Student: The target is the ribosomal subunit interface protein from Chlorobium phaeobacteroides, or possibly one domain of it: MIANRNNELNQYAEAIIRDLLDRFSERITRVEIHLSDENSDNKSGIDDKRCLIEVRLVSHQPIVSTHQAATIEQAIDGAAKIMVHTLDSTISRLDKYD

The starting binder is a nanobody, numbered sequentially along its chain: QVQLQESGGGLVQAGGSLRLSCAASGNISSKNRMGWYRQAPGKEREFVAGILDEYTLAADSVKGRFTISRDNAKNTVYLQMNSLKPEDTAVYYCAAYDISTGRSYWGQGTQVTVSS

Modelled complex:
């Protein structure tokens, strides 16, 4: 939870992430979202918004994804896309051990 | 197919107001995430405001002056722009995110020019 920065931003990001991760909800025990505005002194400073997502799973170590982009929505979308891909792969492997 | 059509741009004096509209059609409803972005000459496109369900977000630079809203019956999202400043001059783009395809869709943009 990103409680210290902006309740409006936190609620908006949580809604987006919940929407994108809904199909994994039976395997997820916790989702944490960290949003930041990375300070950049170089040419890549235009992509200075960062999203980090941590997902905790039933019977598996946590998974983390991160993405930087020019807008906060793009940062959220990028981190979420990586997380979805990683969850698909991870859950597929866990199901092979039942 | 998603189609987005912006309207409501124009020339306005500083301190004035404009209301932008974005009508969505195709396989996307106004309940999907939608938002407004802008790009001034020589600058990168930046986020202005977004809406998903009842949740909204405005960029710090426009917070308190711009309000995003929607009318689900018309599949339309609005940007109410108040207390306009010359630095708000830009092309404003509507965007929508289609969760089923994971793709973002953009309108063609509408020019907003704020004179001092």

Tutor: All structures and binding outcomes here are computed predictions, and none is measured in an experiment.

Student: What does Leu52→Tyr + Ile99→Gln do to the binder? Leu52, in CDR2, rests against the target's Ala15 and Ile16, while Ile99, in CDR3, meets its Asp19 and Leu20.

Tutor: Computed binding goes up, and this design becomes the template. Tyr52 keeps the leucine's contacts, adds the target's Tyr12 and hydrogen-bonds to Asp19. Gln99 holds on to Leu20 only. Elsewhere, binder Lys31 gains a salt bridge to Asp19, while binder Tyr37 loses its hydrogen bond to target Glu73 and binder Tyr97 leaves Leu20. A ring with a polar tip plausibly suits a nonpolar patch edged by an acid, though either mutation could be responsible.

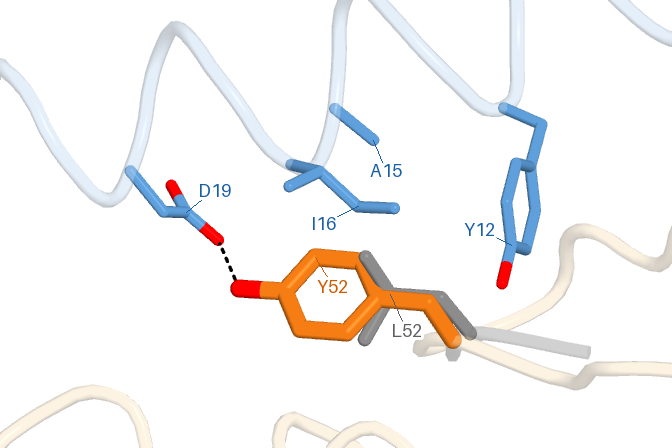
Leu52→Tyr is shown with target Tyr12, Ala15, Ile16 and Asp19, with the old side chain gray, the new one orange and the target's residues blue. Throughout, dashed lines are the polar contacts of just the one model drawn; the text follows the consensus of the predictions, so the two can differ.

Student: How about Gly50→Leu + Ser100→Tyr? Gly50, in CDR2, only grazes the target's Tyr12, and Ser100, in CDR3, has no lasting contact.

Tutor: The modelled interaction gets stronger, so both mutations join the template. Leu50 lies against target Tyr12 and Glu73, although the binder's Phe47 loses touch with Glu73. Tyr100 covers target Leu20 and hydrogen-bonds to the backbone of Asp19. Both larger side chains probably fill unused space, but their contributions can't be separated.

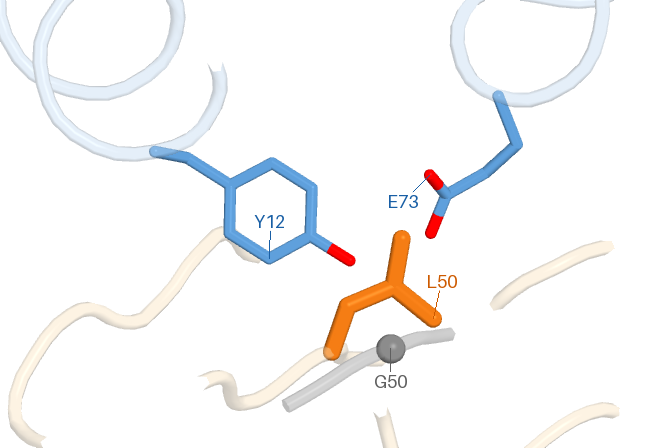
Gly50→Leu appears beside target Tyr12 and Glu73.

Student: And Ile51→Leu, at a CDR2 position that just brushes the target's Tyr12?

Tutor: That is predicted to boost binding, and it is carried forward. Leu51 has the same faint contact, so the contacts don't explain the gain.

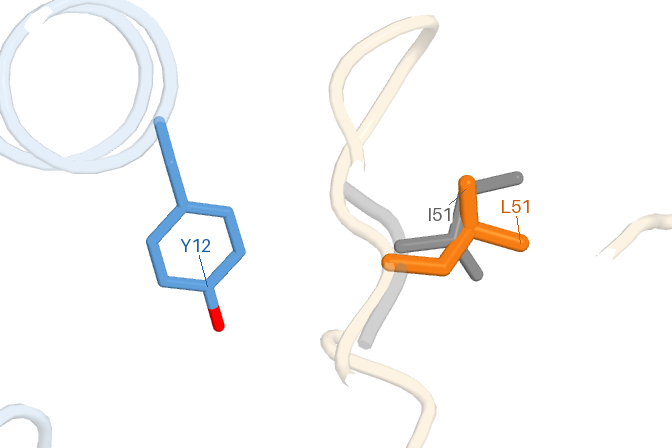
Ile51→Leu is drawn with target Tyr12.

Student: Tyr55, also in CDR2, lies over the target's Gln11 and Ala15. What happens with Tyr55→Lys?

Tutor: Predicted affinity decreases sharply, and the template keeps its tyrosine. The binder can no longer be placed reliably, so there are no new contacts to read. With only one mutation, the loss belongs to this position. A broad ring likely covers this stretch of helix in a way that a flexible, charged chain cannot.

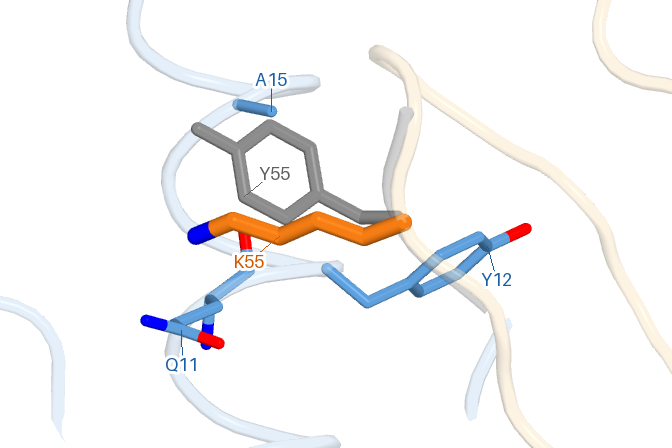
Tyr55→Lys is overlaid on the template's pose near target Gln11, Tyr12 and Ala15.

Student: What about the pair Tyr55→Lys + Ala58→Tyr? Ala58, further along CDR2, hardly reaches the target's Glu8.

Tutor: It also ranks far below the template, with no trustworthy binding arrangement. A tyrosine at 58 doesn't make up for the one removed at 55. Since Lys55 alone already does such damage, we learn little about Tyr58 itself.

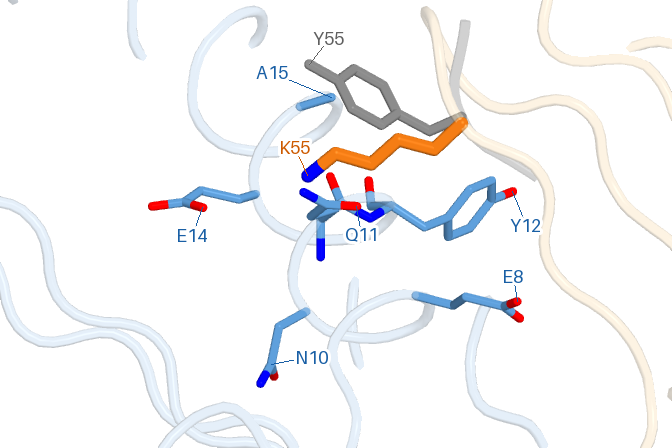
Tyr55→Lys is superimposed on the template's pose, with target residues including Glu8, Gln11, Tyr12 and Ala15.

Student: Take Tyr52→Lys + Leu57→Pro. Tyr52 spans the target's Tyr12, Ala15, Ile16 and Asp19, and Leu57, in CDR2, touches its Glu8, Leu9 and Tyr12.

Tutor: Computed binding goes down steeply, and the binder's position becomes uncertain. Lysine could in principle pair with Asp19, but it lacks the ring's flat surface. Proline has less reach than leucine and restricts the backbone. Either might be the cause.

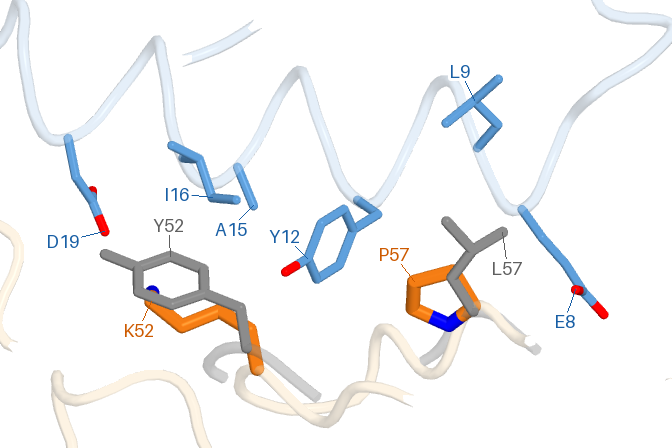
Tyr52→Lys + Leu57→Pro is set on the template's pose alongside target Glu8, Leu9, Tyr12, Ala15, Ile16 and Asp19.

Student: In the template, CDR1's Arg33 leans on the target's Ile16 and forms salt bridges with Glu73 and Asp77, while Leu51 skims Tyr12. How does Arg33→Leu + Leu51→Trp fare?

Tutor: The modelled interaction gets much weaker, and no dependable complex emerges. Leucine cannot form salt bridges with those acids, and tryptophan may be too bulky for position 51. This design can't tell the two effects apart.

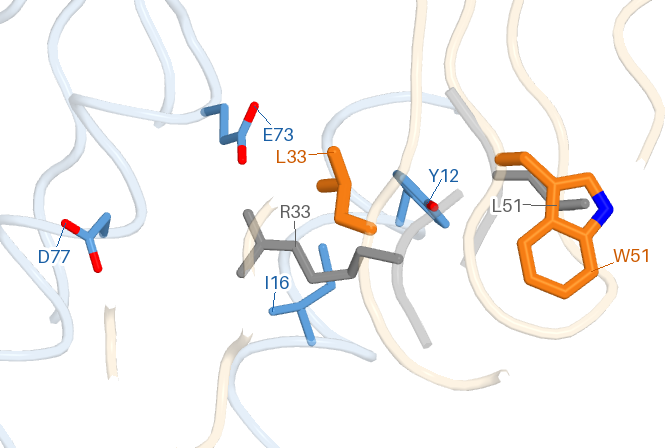
Arg33→Leu + Leu51→Trp is shown with target Tyr12, Ile16, Glu73 and Asp77.

Student: What comes of Tyr52→Val + Tyr55→Pro? Between them, those rings cover the target's helix from Gln11 to Asp19.

Tutor: The pair is predicted to diminish binding greatly, and the docking is unreliable. Both replacements are much smaller, and valine has no hydroxyl for Asp19. Lost coverage of the helix is a likely reason, and proline may also distort the loop.

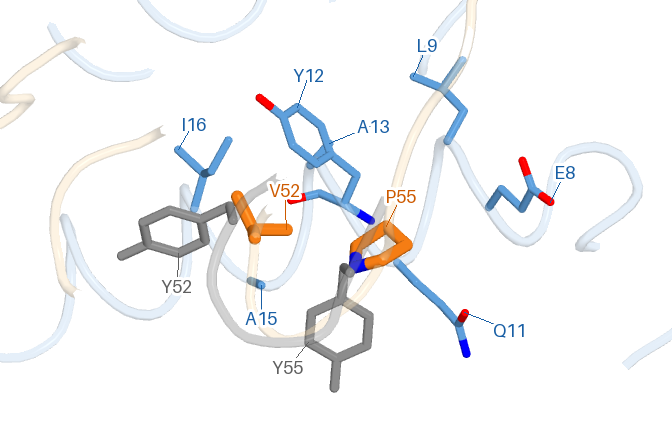
Tyr52→Val + Tyr55→Pro is laid over the template's pose, with target residues including Gln11, Tyr12, Ala15 and Ile16.

Student: Consider Tyr52→Arg + Tyr97→Val. Tyr52 hydrogen-bonds to the target's Asp19, and Tyr97, in CDR3, now makes only glancing contact with its Asp77.

Tutor: This ranks far lower, without a credible placement. A positive charge near Asp19 seems not to be enough in this combination. Tyr97 could also matter, perhaps by supporting its own loop.

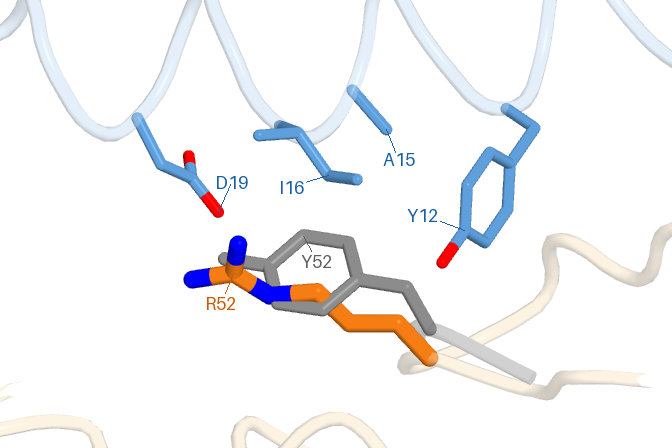
Tyr52→Arg is overlaid on the template's pose by target Tyr12, Ala15, Ile16 and Asp19.

Student: And Tyr52→Leu + Tyr97→Leu, at the same two positions?

Tutor: Predicted affinity decreases a great deal, and the prediction settles on no clear arrangement. Leucine cannot hydrogen-bond to the target's Asp19. Still, the starting binder engages the target with Leu52, so losing Tyr97, or the changed surroundings, may contribute.

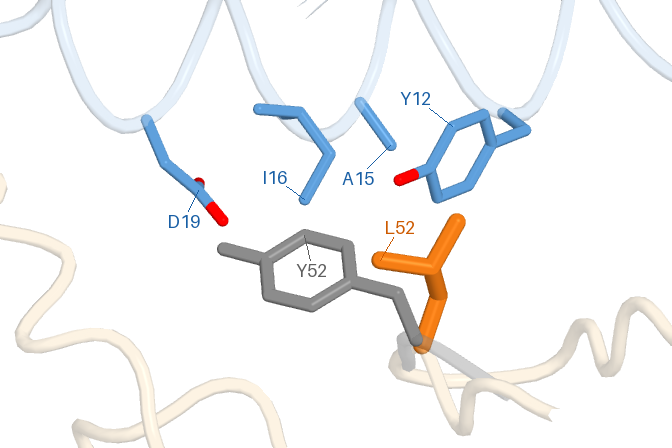
Tyr52→Leu is pictured with target Tyr12, Ala15, Ile16 and Asp19.

Student: What of Leu51→Tyr + Tyr52→Asn? Leu51 is at the fringe of the target's Tyr12, whereas Tyr52 sits squarely on the helix.

Tutor: Computed binding goes down heavily, leaving the binder's placement in doubt. Asparagine can form hydrogen bonds but offers little surface to target Ala15 and Ile16. A ring at 51 probably points the wrong way to substitute, and it could crowd the binder itself.

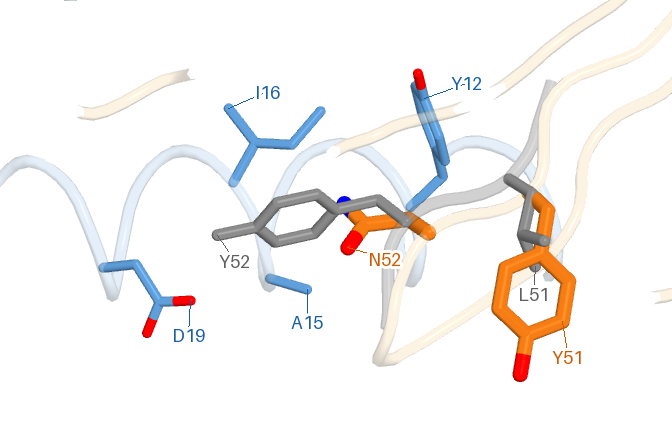
Leu51→Tyr + Tyr52→Asn is placed on the template's pose near target Tyr12, Ala15, Ile16 and Asp19.

Student: What does Arg33→Ala do alone, given the arginine's contacts with the target's Ile16, Glu73 and Asp77?

Tutor: The modelled interaction gets far weaker, and no convincing complex forms. This isolates Arg33 as important. Alanine has neither the length to reach Ile16 nor the charge to pair with the acids, and either loss could count.

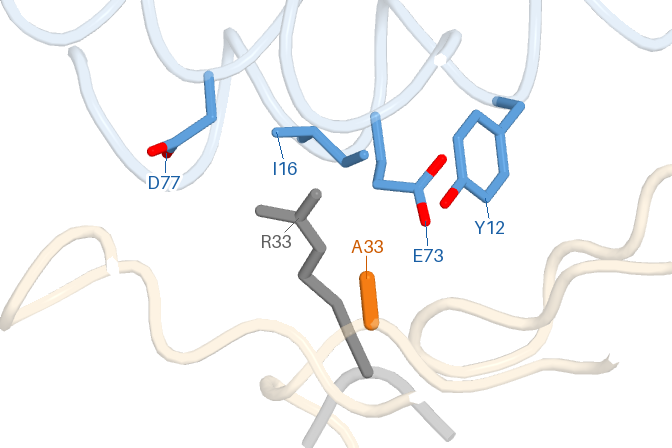
Arg33→Ala is drawn among target Tyr12, Ile16, Glu73 and Asp77.

Student: And Arg33→Tyr, with a large, neutral side chain facing those same residues?

Tutor: It too ranks much lower. Tyr33 touches target Ile16 and Glu73, but the salt bridges are gone and the binder shifts. Its Phe47 and Leu50 meet target Ile72, and its Tyr37 hydrogen-bonds to Glu73. Meanwhile Tyr52 slips off Ala15 and no longer rests against Asp19, and Tyr55 leaves Gln11. Taken with alanine and leucine, this suggests that position 33 needs arginine's charge and reach, and that bulk is insufficient.

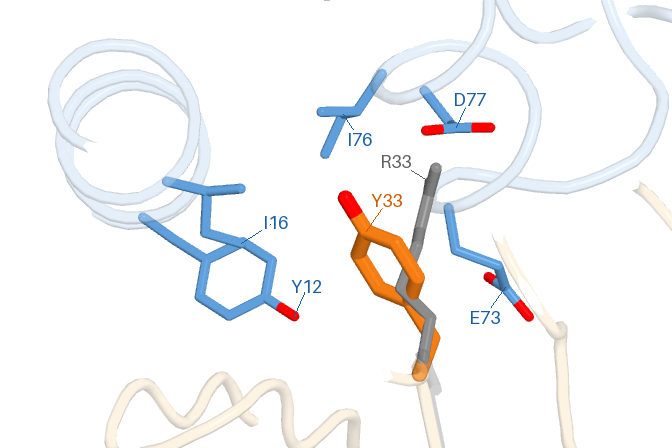
Arg33→Tyr is shown with the template overlaid on the new pose, near target Tyr12, Ile16, Glu73, Ile76 and Asp77.

Student: How does Leu50→Ala + Tyr52→Gln do? Leu50 touches the target's Tyr12 and Glu73, and Tyr52 reaches from Tyr12 to Asp19.

Tutor: Predicted affinity decreases markedly. Ala50 keeps Tyr12 but not Glu73. Gln52 still meets Tyr12, Ala15 and Ile16, but loses Asp19 and the hydrogen bond, and binder Lys31 loses its salt bridge there too. Letting go of both acids may explain the drop, though neither mutation can be singled out.

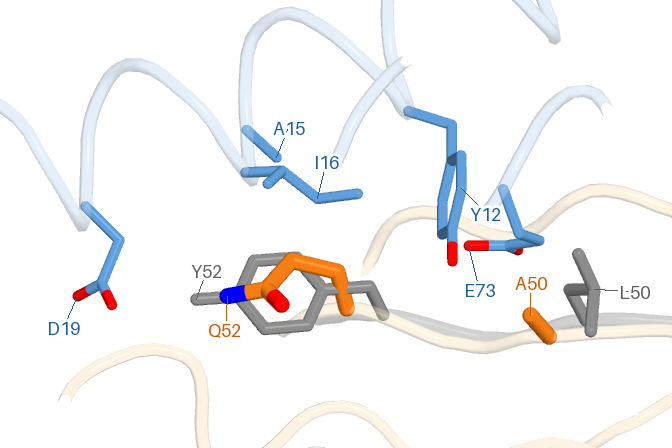
Leu50→Ala + Tyr52→Gln appears with target Tyr12, Ala15, Ile16, Asp19 and Glu73.

Student: What happens with Asp53→Arg + Gly102→Asp? Neither Asp53, in CDR2, nor Gly102, in CDR3, touches the target consistently.

Tutor: Computed binding goes up, making this the new template. Arg53 forms a salt bridge with target Asp19, while Lys31's bridge to it disappears, and Asp102 pairs with target Lys81. In the binder's framework, Tyr37 lies against Glu73 and hydrogen-bonds to it, and Lys63 touches target Arg5. Matching charges at the rim probably helps, as might removing an acid near Asp19, but the two mutations share the credit.

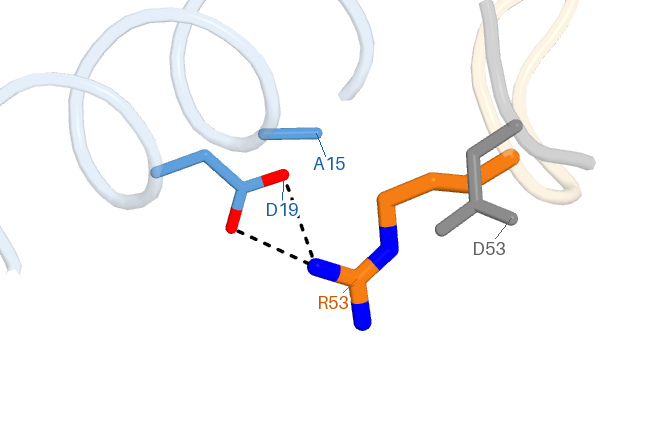
Asp53→Arg is shown beside target Ala15 and Asp19.

Student: What about Tyr52→His + Tyr55→Ser? Tyr52 has its usual contacts, and Tyr55 now covers the target's Gln11, Tyr12 and Ala15.

Tutor: They are predicted to diminish binding substantially. His52 retains all the tyrosine's partners, including the hydrogen bond to Asp19, and adds one to the backbone of Ala15. Ser55 keeps only Tyr12. The binder's Tyr37 also stops resting against Glu73, and its Lys63 leaves Arg5. Suspicion falls on the lost ring at 55, consistent with the lysine result, although histidine isn't cleared.

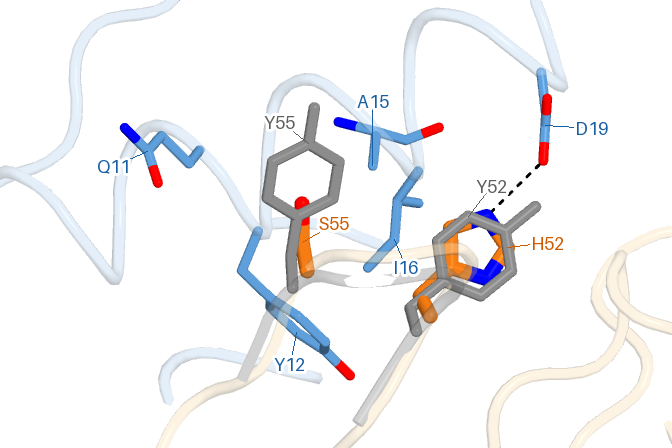
Tyr52→His + Tyr55→Ser is drawn with target Gln11, Tyr12, Ala15, Ile16 and Asp19.

Student: And Tyr52→Gly + Tyr97→Phe? Tyr52 lies along the helix, while Tyr97 only skirts the target's Asp77 and Lys81.

Tutor: The design ranks far below the template and can't be docked with any certainty. Phenylalanine removes just a hydroxyl, whereas glycine removes a whole side chain from the middle of the interface, so position 52 is the likelier cause.

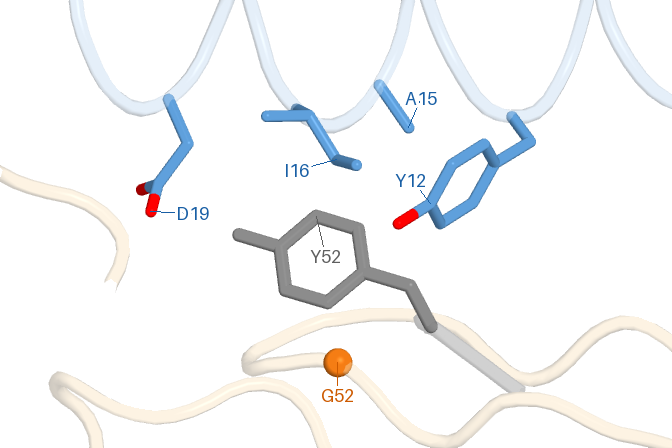
Tyr52→Gly is superimposed in outline of the site formed by target Tyr12, Ala15, Ile16 and Asp19.

Student: What does Leu50→Ile do, where the leucine meets the target's Tyr12 and Glu73?

Tutor: The modelled interaction gets weaker, so leucine stays. Ile50 keeps Tyr12 but misses Glu73. Binder Tyr37 loses its contact and hydrogen bond with Glu73, and Lys63 leaves target Arg5. Isoleucine is the same size but branches closer to the backbone, so shape appears to matter here.

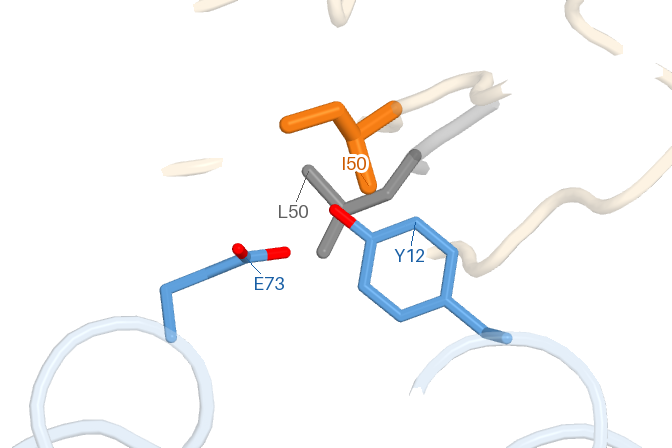
Leu50→Ile is pictured with target Tyr12 and Glu73.

Student: Which design is best overall?

Tutor: The template carrying Gly50→Leu + Ile51→Leu + Leu52→Tyr + Asp53→Arg + Ile99→Gln + Ser100→Tyr + Gly102→Asp. It ranks far higher than the start, and its interface is predicted with confidence: QVQLQESGGGLVQAGGSLRLSCAASGNISSKNRMGWYRQAPGKEREFVALLYREYTLAADSVKGRFTISRDNAKNTVYLQMNSLKPEDTAVYYCAAYDQYTDRSYWGQGTQVTVSS

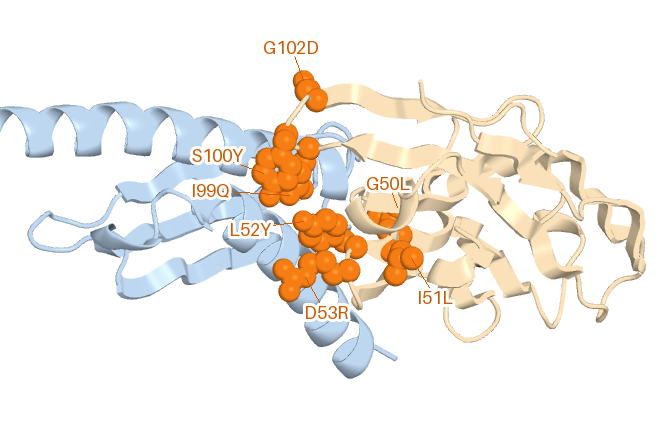
The final complex has the target in pale blue and the binder in pale orange, with side chains that differ from the start as orange spheres.

Student: So what does this target want from a binder?

Tutor: The predictions favor broad side chains along the target's helix from Leu9 to Leu20. The binder's Tyr55 covers Gln11, Tyr12 and Ala15, and its Tyr52 spans Tyr12 to Asp19, ending in a hydrogen bond. Leu50 and Leu57 flank the target's Tyr12, while Gln99 and Tyr100 meet its Leu20. Leucine is preferred to isoleucine at both 50 and 51.

Around that core, they favor complementary charges, with the clearest evidence for binder Arg33, which lies against target Ile16 and pairs with Asp77. The binder's Arg53, Asp102, Asp60 and Lys63 pair with the target's Asp19, Lys81, Arg5 and Glu8 respectively, and its Tyr37 hydrogen-bonds to Glu73.

They disfavor neutral replacements for Arg33 and giving up the ring at 55. Every design that replaces Tyr52 also ranks far lower, though always with a second mutation present. Added charge looks most useful at the rim, where it displaces none of the side chains covering the helix.